# Fitting an antibody to a LuxR-type domain

An arginine, set in a helix between an aspartate and an isoleucine, marks this site on an HTH luxR-type domain-containing protein from Actinomycetes. The binder is an antibody Fv. Every complex here is modelled, and every binding outcome is a prediction.

Target sequence: MTYSVVGETLKMLSRGLTNAEIAEAMFVSEHTVKTHVSNVLSKLGLRDRIHAVIAAYETGLAVPGEN

Starting design: VH: EVQLVESGGGLVQPGGSLRLSCAASGFTLSDYAMHWVRQAPGKGLEWVASIRPSYGEIYYADSVKGRFTISADTSKNTAYLQMNSLRAEDTAVYYCARWDSVEPWDDNFYFDYWGQGTLVTVSS VL: DIQMTQSPSSLSASVGDRVTITCRASQSIVYANAWYQQKPGKAPKLLIYSASRLASGVPSRFSGSRSGTDFTLTISSLQPEDFATYYCQQFDQLYFTITFGQGTKVEIK

Computed backbone of the complex, before any changes:
């Protein structure tokens, strides 16, 4: 089973984590997290971070009230 | 220097209309989300409306939806709040403010600069 | 909408005291937190962003933290210029809703 950095990044975004909090959780730099977020946006055709969070909930990857 | 200057406040009767302006300088307004936040005398802060001019995205608090219209003129670097059907409870100092969120990956969902506010009084 | 419960609504303290103000969100999906200081007749001023980061020019006696839906602003040693009203702010990214706590007035004892 393979987990993608895209999927992990999107899950963390949907939990309301900041770039700094994601960097801490993934043990990488904030610069690397910004790159991961940029890749999520590019791969999913999304405009920005706010829309990525909405997409995670609309697709069922995240469910309101669950973190 | 980043600066936000509100204008257009004043005294208006219930049911009346008023248009507020927020002139921005020191940054390109279209790169940011712009917001109106109000504060009734002796009360706390209440978010009113937001606009993301680059995307044409507009959001309102439930308390003003249908009565207020936020807009921006990027050529004048100015945001506006058109307030119609005004009520006594709309009496407040109205601040414009911005988010420091330029890049698509930014998480800067906080108001880093505020204007000094303009007073709107709705009274018979 | 997310409800923000900020406590206390007011407190009296002496210069040098440690002051703690809390803000609780009603939902766990709150994604961002900020704290503002406001003095009478002035616009709010950003103190803390992203739950724990100091804004530029803010003294190190101010700190913020997050535990789940609980957000805390701490002033480690209160100074005369810190007597003001403090507001927490949350942003619900899913429904694009910005909510402030009710405010905490910090007064001289």
């Amino acid at each position: 089973m393979t987990y993608s950095v895209v999927g992990e990044t999107l899950k963390m975004l949907s939990r309301g984590l900041t770039n700094a909090e994601i960097a801490e959780a993934m043990f990488v730099s904030e610069h690397t997290v910004k790159t991961h977020v940029s890749n999520v946006l590019s791969k999913l055709g999304l405009r920005d971070r706010i829309h990525a969070v909405i997409a995670a909930y609309e697709t069922g990857l995240a469910v309101p009230g669950e973190n | 220097e980043v600066q936000l200057v509100e204008s257009g406040g004043g005294l208006v009767q219930p049911g009346g209309s008023l248009r507020l302006s927020c002139a921005a300088s020191g940054f390109t307004l279209s790169d940011y989300a712009m917001h109106w936040v109000r504060q009734a005398p002796g009360k706390g802060l209440e978010w009113v409306a937001s606009i993301r001019p680059s995307y044409g995205e507009i959001y309102y608090a439930d308390s003003v939806k249908g009565r207020f219209t936020i807009s921006a003129d990027t050529s004048k670097n100015t945001a506006y709040l058109q307030m119609n059907s005004l009520r006594a409870e709309d009496t407040a100092v109205y601040y414009c403010a911005r988010w420091d969120s330029v890049e698509p990956w930014d998480d800067n969902f906080y108001f880093d600069y505020w204007g000094q506010g303009t007073l709107v009084t709705v009274s018979s | 909408d997310i409800q923000m419960t900020q406590s206390p609504s007011s407190l009296s303290a002496s210069v040098g005291d440690r002051v703690t103000i809390t803000c609780r969100a009603s939902q766990s999906i709150v994604y961002a937190n900020a704290w503002y200081q406001q003095k009478p007749g002035k616009a709010p001023k950003l103190l803390i962003y992203s739950a724990s980061r100091l804004a530029s020019g803010v003294p190190s006696r101010f700190s913020g933290s997050r535990s789940g839906t609980d957000f805390t602003l701490t002033i480690s040693s209160l100074q005369p210029e810190d007597f003001a009203t403090y507001y927490c702010q949350q942003f619900d990214q899913l429904y694009f809703t910005i909510t402030f706590g009710q405010g905490t007035k910090v007064e001289i004892k």

Numbering is sequential along each chain. Binder residues are marked VH or VL; all others belong to the target. Each candidate is made from the working design, the best so far, and compared with it.

## Candidate 1

Do phenylalanine in place of VH Glu57 and glutamate in place of VL Gln93 tend to improve or spoil predicted binding?

They spoil it badly, and no reliable pose emerges. Phenylalanine cannot reproduce VH Glu57's salt bridge to Arg47 or its hydrogen bond to His51. The new glutamate may also sit poorly beside nonpolar Val53.

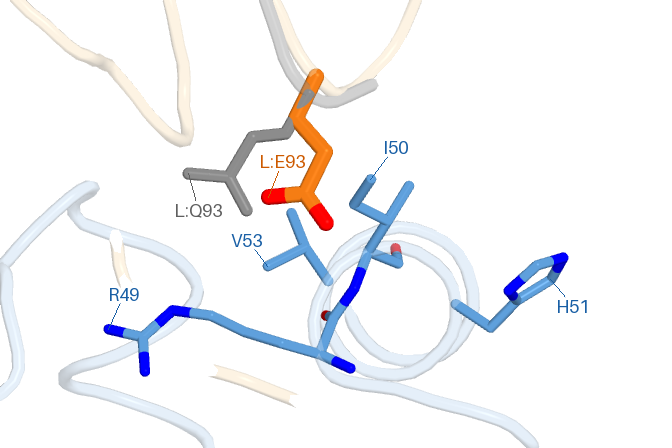
Glutamate (orange) in place of VL Gln93 (gray), laid onto the earlier pose near target Arg49, Ile50, His51 and Val53 (blue). These views use one predicted model apiece and draw its polar contacts as dashes; some don't hold up in repeat predictions, and the text doesn't count them.

## Candidate 2

Assume glutamine in place of VH Ser101 and valine in place of VL Asn33. Is binding predicted to drop?

No, it is predicted to rise, and this becomes the working design. Neither position touches the target steadily, before or after. VH Tyr55 gains a backbone hydrogen bond to Arg47, so the effect may be indirect.

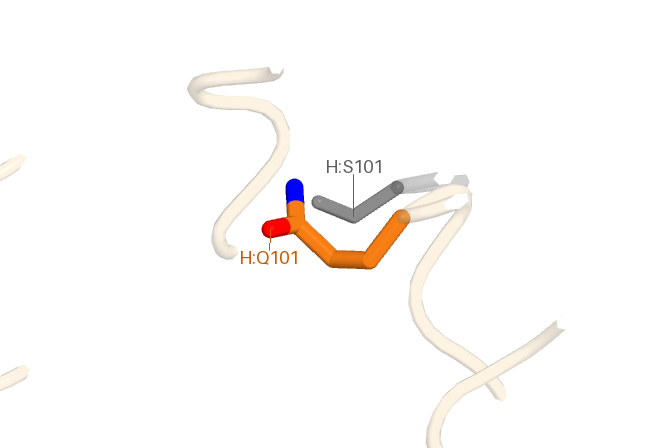
Glutamine in place of VH Ser101, with no target residue close enough to draw.

## Candidate 3

With histidine in place of VH Tyr55 and tyrosine in place of VH Asp107, is predicted affinity lost or gained?

Much is lost, and the pose is uncertain. VH Tyr55 lay against Arg47, while VH Asp107 fitted among Thr18, Asn19 and Arg49, hydrogen-bonding to Asn19's backbone. A bulky ring may not suit that polar niche.

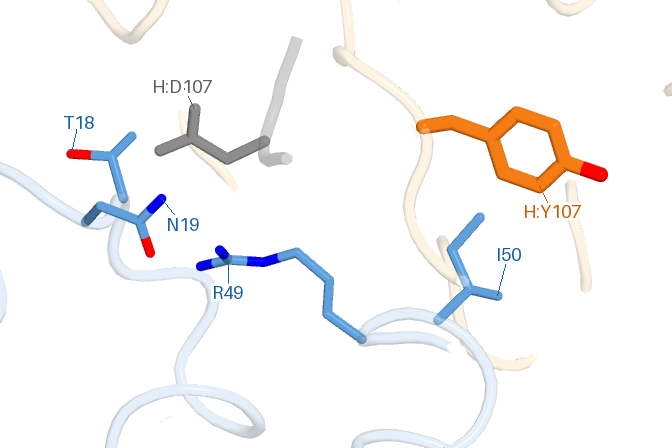
Tyrosine in place of VH Asp107, laid onto the earlier pose near Thr18, Asn19 and Arg49.

## Candidate 4

In what direction, if any, would leucine in place of VH Pro104, valine in place of VL Phe91 and tryptophan in place of VL Leu94 move predicted binding?

Sharply downward. The original residues meet Asp48 and Arg49, Ile50, and Ile54 and Tyr57, respectively. Without a trustworthy new pose, the cause stays unresolved.

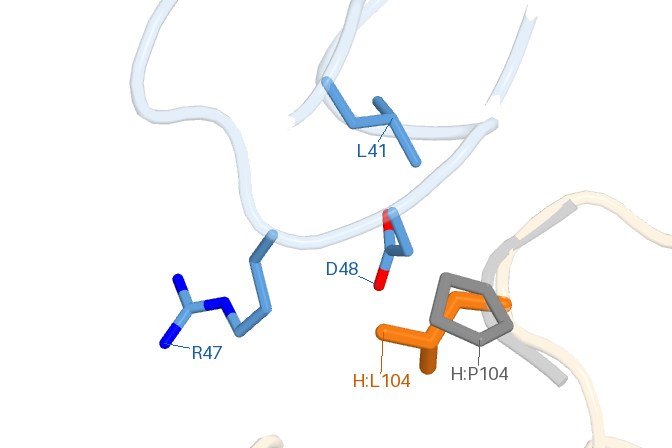
Leucine in place of VH Pro104, near Leu41, Arg47 and Asp48.

## Candidate 5

Do arginine in place of VH Tyr55 and glutamate in place of VH Phe109 help or harm modelled binding?

They harm it greatly. The arginine trades contact with Arg47 for a salt bridge to Asp48. The glutamate only grazes Ile50, where the ring covered both Arg49 and Ile50, and VH Trp105 loses its backbone hydrogen bond to Arg49.

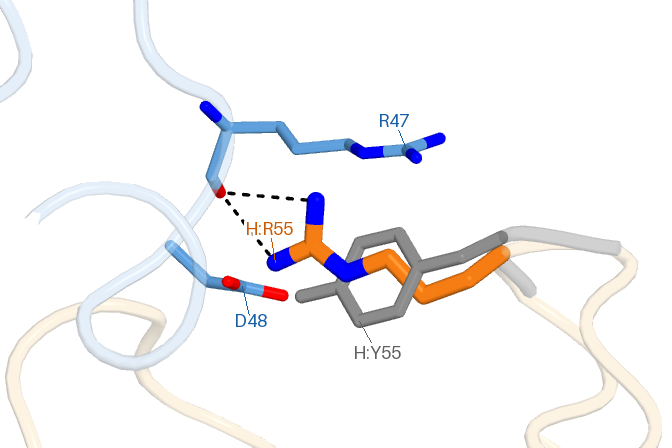
Arginine in place of VH Tyr55, near Arg47 and Asp48.

## Candidate 6

Suppose we put methionine in place of VH Arg52, phenylalanine in place of VL Tyr31 and valine in place of VL Phe91. Is binding predicted to fall?

Yes. The salt bridge from VH Arg52 to Asp48 disappears, VL Phe31 only brushes Gly16, and the shorter valine loses Ile50. VH Tyr55 also leaves Arg47.

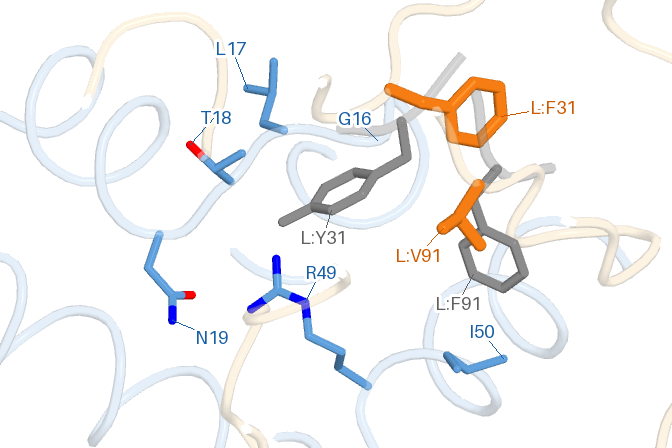
Phenylalanine in place of VL Tyr31 and valine in place of VL Phe91, near Gly16, Thr18 and Ile50.

## Candidate 7

Do lysine in place of VH Pro104 and aspartate in place of VH Trp105 cost or add predicted affinity?

They cost a great deal. The lysine reaches Leu41 and Arg47, and the aspartate and neighbouring VH Asp106 form salt bridges to Lys34. But tryptophan's contact with Ser38 and backbone hydrogen bond to Arg49 go. Charge pairs may be poor compensation for a broad ring.

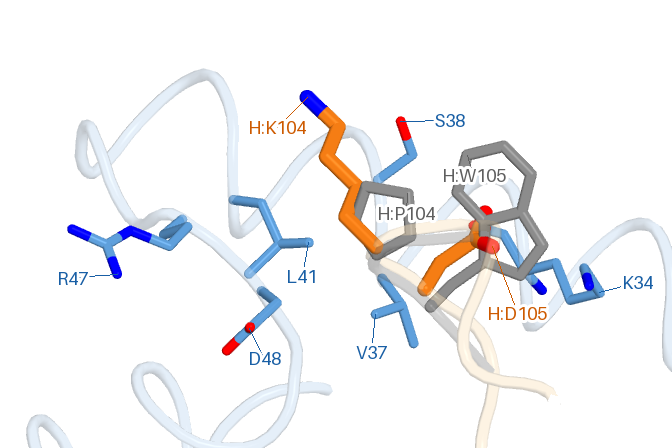
Lysine in place of VH Pro104 and aspartate in place of VH Trp105, near Lys34, Val37, Ser38 and Asp48.

## Candidate 8

Which way would arginine in place of VL Ser28 and serine in place of VL Leu94 move predicted binding?

Downward. The arginine loses faint contacts with Glu66 and Asn67. The new serine keeps Tyr57 but loses Ile54, probably being too small and polar to cover both.

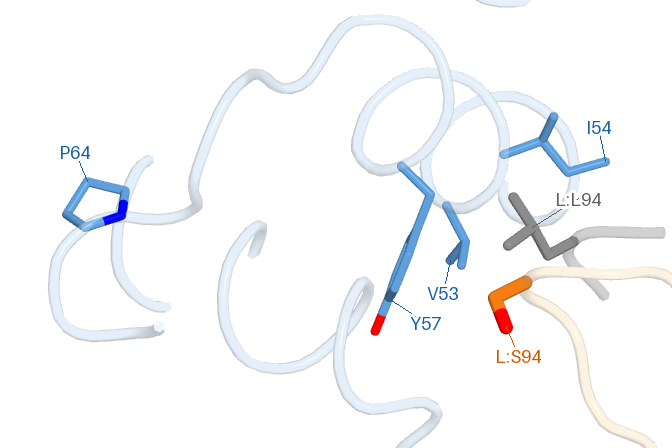
Serine in place of VL Leu94, near Ile54 and Tyr57.

## Candidate 9

Do isoleucine in place of VH Phe109 and arginine in place of VL Tyr31 improve or spoil predicted binding?

They spoil it severely. The arginine keeps Gly16 and adds Leu17 and a salt bridge to Glu21. Isoleucine, however, loses Arg49 and hardly reaches Ile50, suggesting that hydrophobicity alone cannot replace the ring.

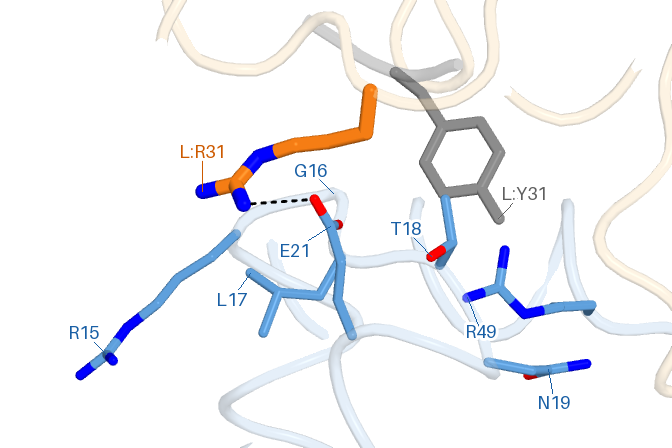
Arginine in place of VL Tyr31, near Gly16, Leu17 and Glu21.

## Candidate 10

Assume tyrosine in place of VH Asp106 and isoleucine in place of VH Phe109. Is binding predicted to drop?

Yes, steeply, with no dependable pose. VH Asp106 only skimmed Arg49, so losing the ring over Arg49 and Ile50 is the likelier cause, though the tyrosine may contribute.

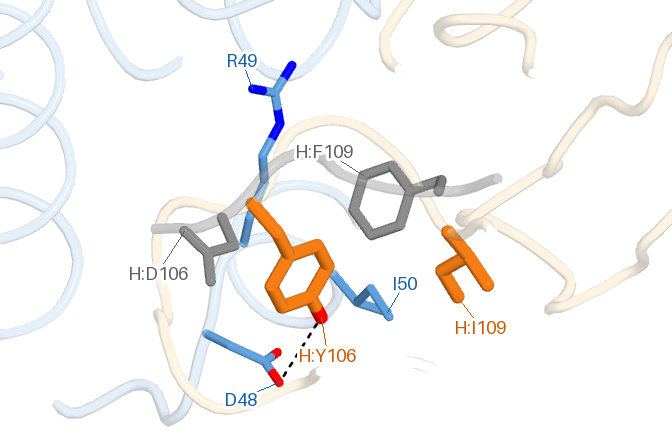
Tyrosine in place of VH Asp106 and isoleucine in place of VH Phe109, near Asp48, Arg49 and Ile50.

## Candidate 11

With threonine in place of VH Asp31 and aspartate in place of VH Phe109, is predicted affinity lost or gained?

It suffers a large loss. VH position 31 has no lasting contact either way. The short, charged aspartate abandons Arg49 and Ile50, and VH Trp105's backbone hydrogen bond to Arg49 breaks.

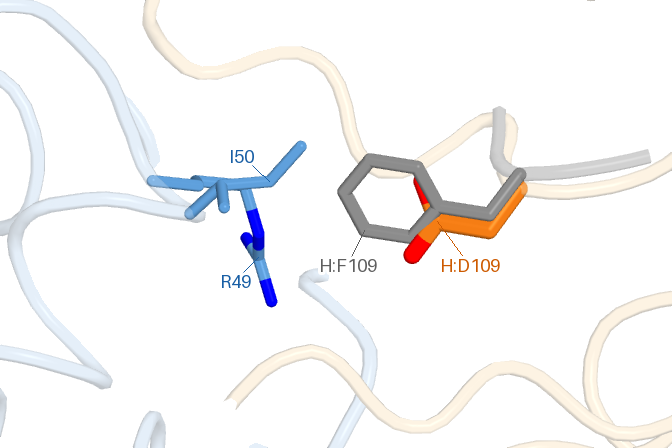
Aspartate in place of VH Phe109, near Arg49 and Ile50.

## Candidate 12

Where would tyrosine in place of VH Arg52, isoleucine in place of VL Val30 and methionine in place of VL Gln93 move predicted binding?

It stays about level, and the working design stands. The salt bridge to Asp48 goes, and VH Glu57 now lies near that like charge. Methionine covers Ile50 as well as Val53, perhaps compensating, while the isoleucine makes only light contacts.

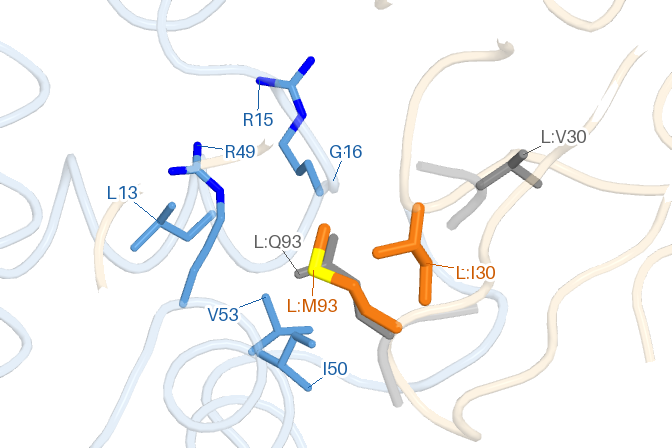
Isoleucine in place of VL Val30 and methionine in place of VL Gln93, near Gly16, Ile50 and Val53.

## Candidate 13

Do tryptophan in place of VH Tyr55 and threonine in place of VH Asp107 help or harm modelled binding?

They harm it substantially. Tryptophan still rests on Arg47, but without the backbone hydrogen bond. Threonine keeps Thr18 and Arg49 yet loses Asn19, whose backbone may prefer a carboxylate partner.

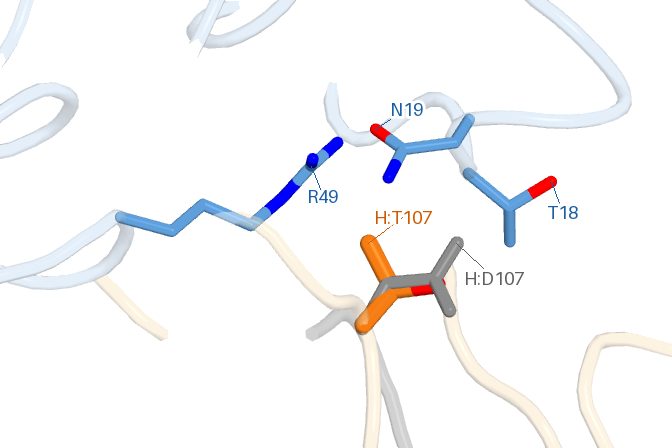
Threonine in place of VH Asp107, near Thr18, Asn19 and Arg49.

## Candidate 14

Suppose we put arginine in place of VL Tyr31, valine in place of VL Ala32 and tyrosine in place of VL Phe91. Is binding predicted to fall?

Yes. The arginine again pairs with Glu21, and valine reaches Thr18. But the tyrosine scarcely meets Ile50 and VL Leu94 loses Ile54, so weaker nonpolar packing may outweigh those additions.

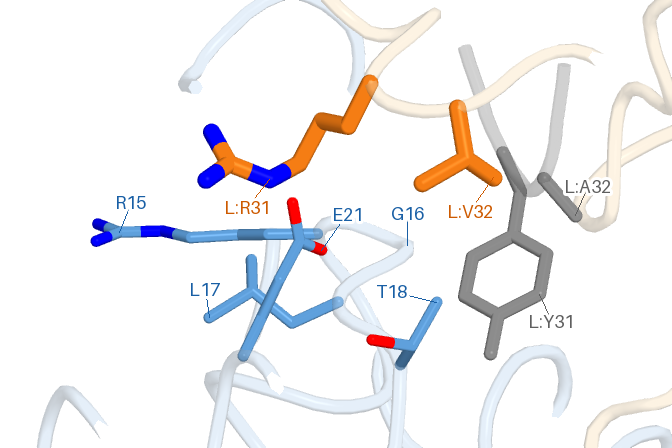
Arginine in place of VL Tyr31 and valine in place of VL Ala32, near Thr18 and Glu21, with the old binder laid onto the new pose.

## Candidate 15

Do glutamate in place of VH Phe109 and isoleucine in place of VL Leu94 cost or add predicted affinity?

They cost affinity. Glutamate keeps Ile50 but loses Arg49, as does VH Trp105's backbone hydrogen bond. Isoleucine keeps Tyr57 and exchanges Ile54 for Val53. New contacts elsewhere, including VH Asp106's salt bridge to Lys34, apparently fall short.

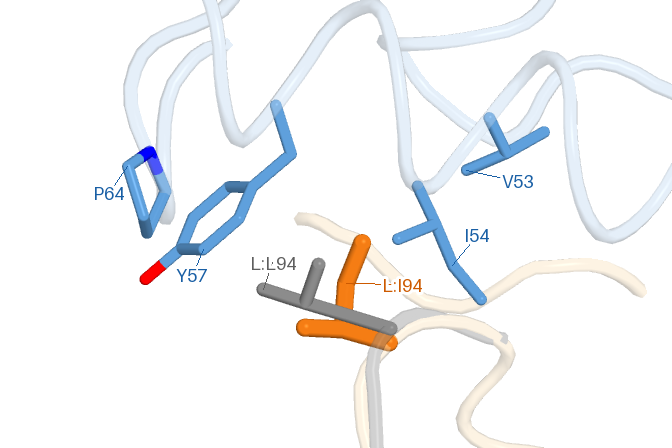
Isoleucine in place of VL Leu94, near Val53, Ile54 and Tyr57.

## Candidate 16

Which way would serine in place of VL Leu94 and tryptophan in place of VL Phe96 move predicted binding?

Downward. Tryptophan turns a slight touch on Ile50 into firmer packing, but serine again gives up Ile54, which may matter more.

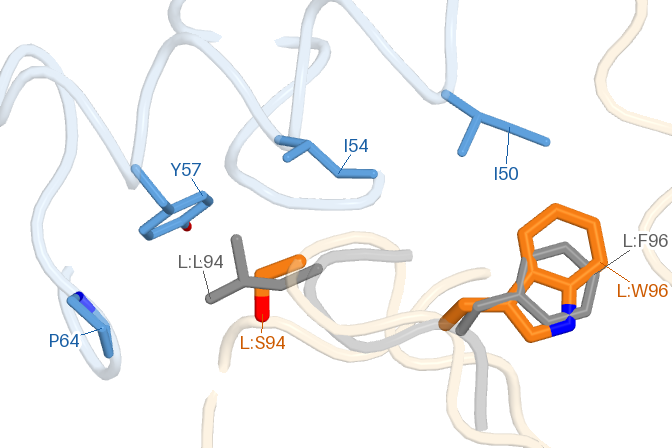
Serine in place of VL Leu94 and tryptophan in place of VL Phe96, near Ile50, Ile54 and Tyr57.

## Candidate 17

Do phenylalanine in place of VH Tyr55, leucine in place of VL Ile29 and proline in place of VL Gln93 improve or spoil predicted binding?

They improve it, giving a new working design. Phenylalanine preserves both interactions with Arg47 and adds Asp48. Leucine has no steady contact, and proline lightly touches Ile50, Val53 and Ile54. VL Val30 gains Tyr57, although VL Arg53 loses its salt bridge to Glu30 and VH Asp107 its packing against Asn19. No single mutation can be credited.

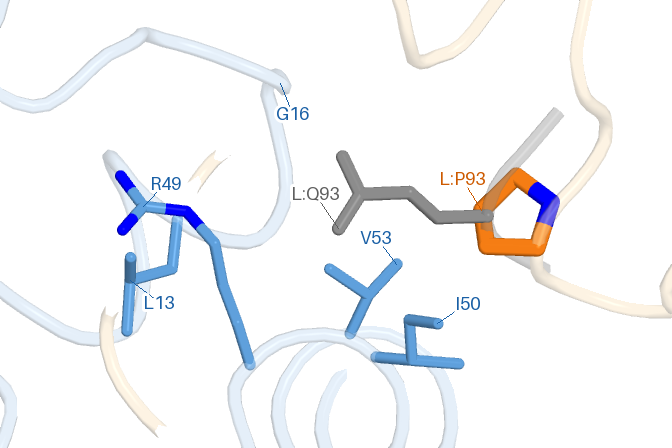
Proline in place of VL Gln93, near Ile50 and Val53.

## What the target wants

Candidate 17, which also carries candidate 2's mutations, is the best overall. It is predicted to bind better than the start, with moderate confidence in its interface.

Final design: VH: EVQLVESGGGLVQPGGSLRLSCAASGFTLSDYAMHWVRQAPGKGLEWVASIRPSFGEIYYADSVKGRFTISADTSKNTAYLQMNSLRAEDTAVYYCARWDQVEPWDDNFYFDYWGQGTLVTVSS VL: DIQMTQSPSSLSASVGDRVTITCRASQSLVYAVAWYQQKPGKAPKLLIYSASRLASGVPSRFSGSRSGTDFTLTISSLQPEDFATYYCQQFDPLYFTITFGQGTKVEIK

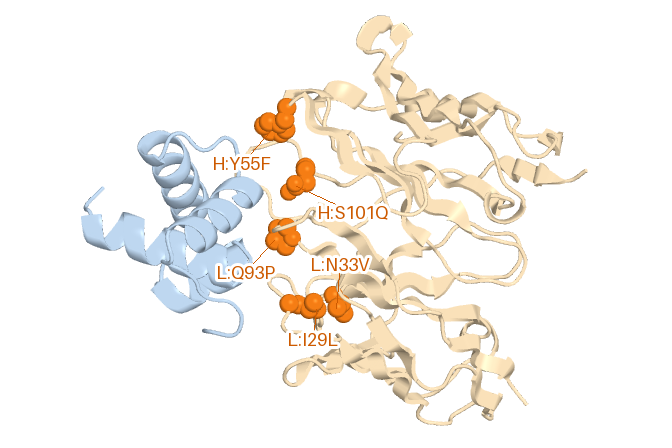
The final complex, target pale blue and binder pale orange, with side chains that differ from the start as orange spheres.

Because mutations come in groups, single-position preferences are inferences. The predictions favor phenylalanine at VH 109 over Arg49 and Ile50, phenylalanine at VL 91 against Ile50, and leucine at VL 94 spanning Ile54 and Tyr57. They also favor keeping VH Pro104 and VH Trp105, with their backbone hydrogen bonds to Arg49 and the large ring across Lys34, Val37 and Ser38.

Among the polar residues, Asn19 appears to suit aspartate at VH 107, and Arg47 suits glutamate at VH 57 alongside phenylalanine or tyrosine at VH 55. VH Arg52's salt bridge to Asp48 seems more negotiable.

Avoid small or charged side chains over the nonpolar patch of Ile50, Val53 and Ile54, and avoid trading its packing for salt bridges: every candidate that adds one to Glu21, Lys34 or Asp48 is predicted to bind less well.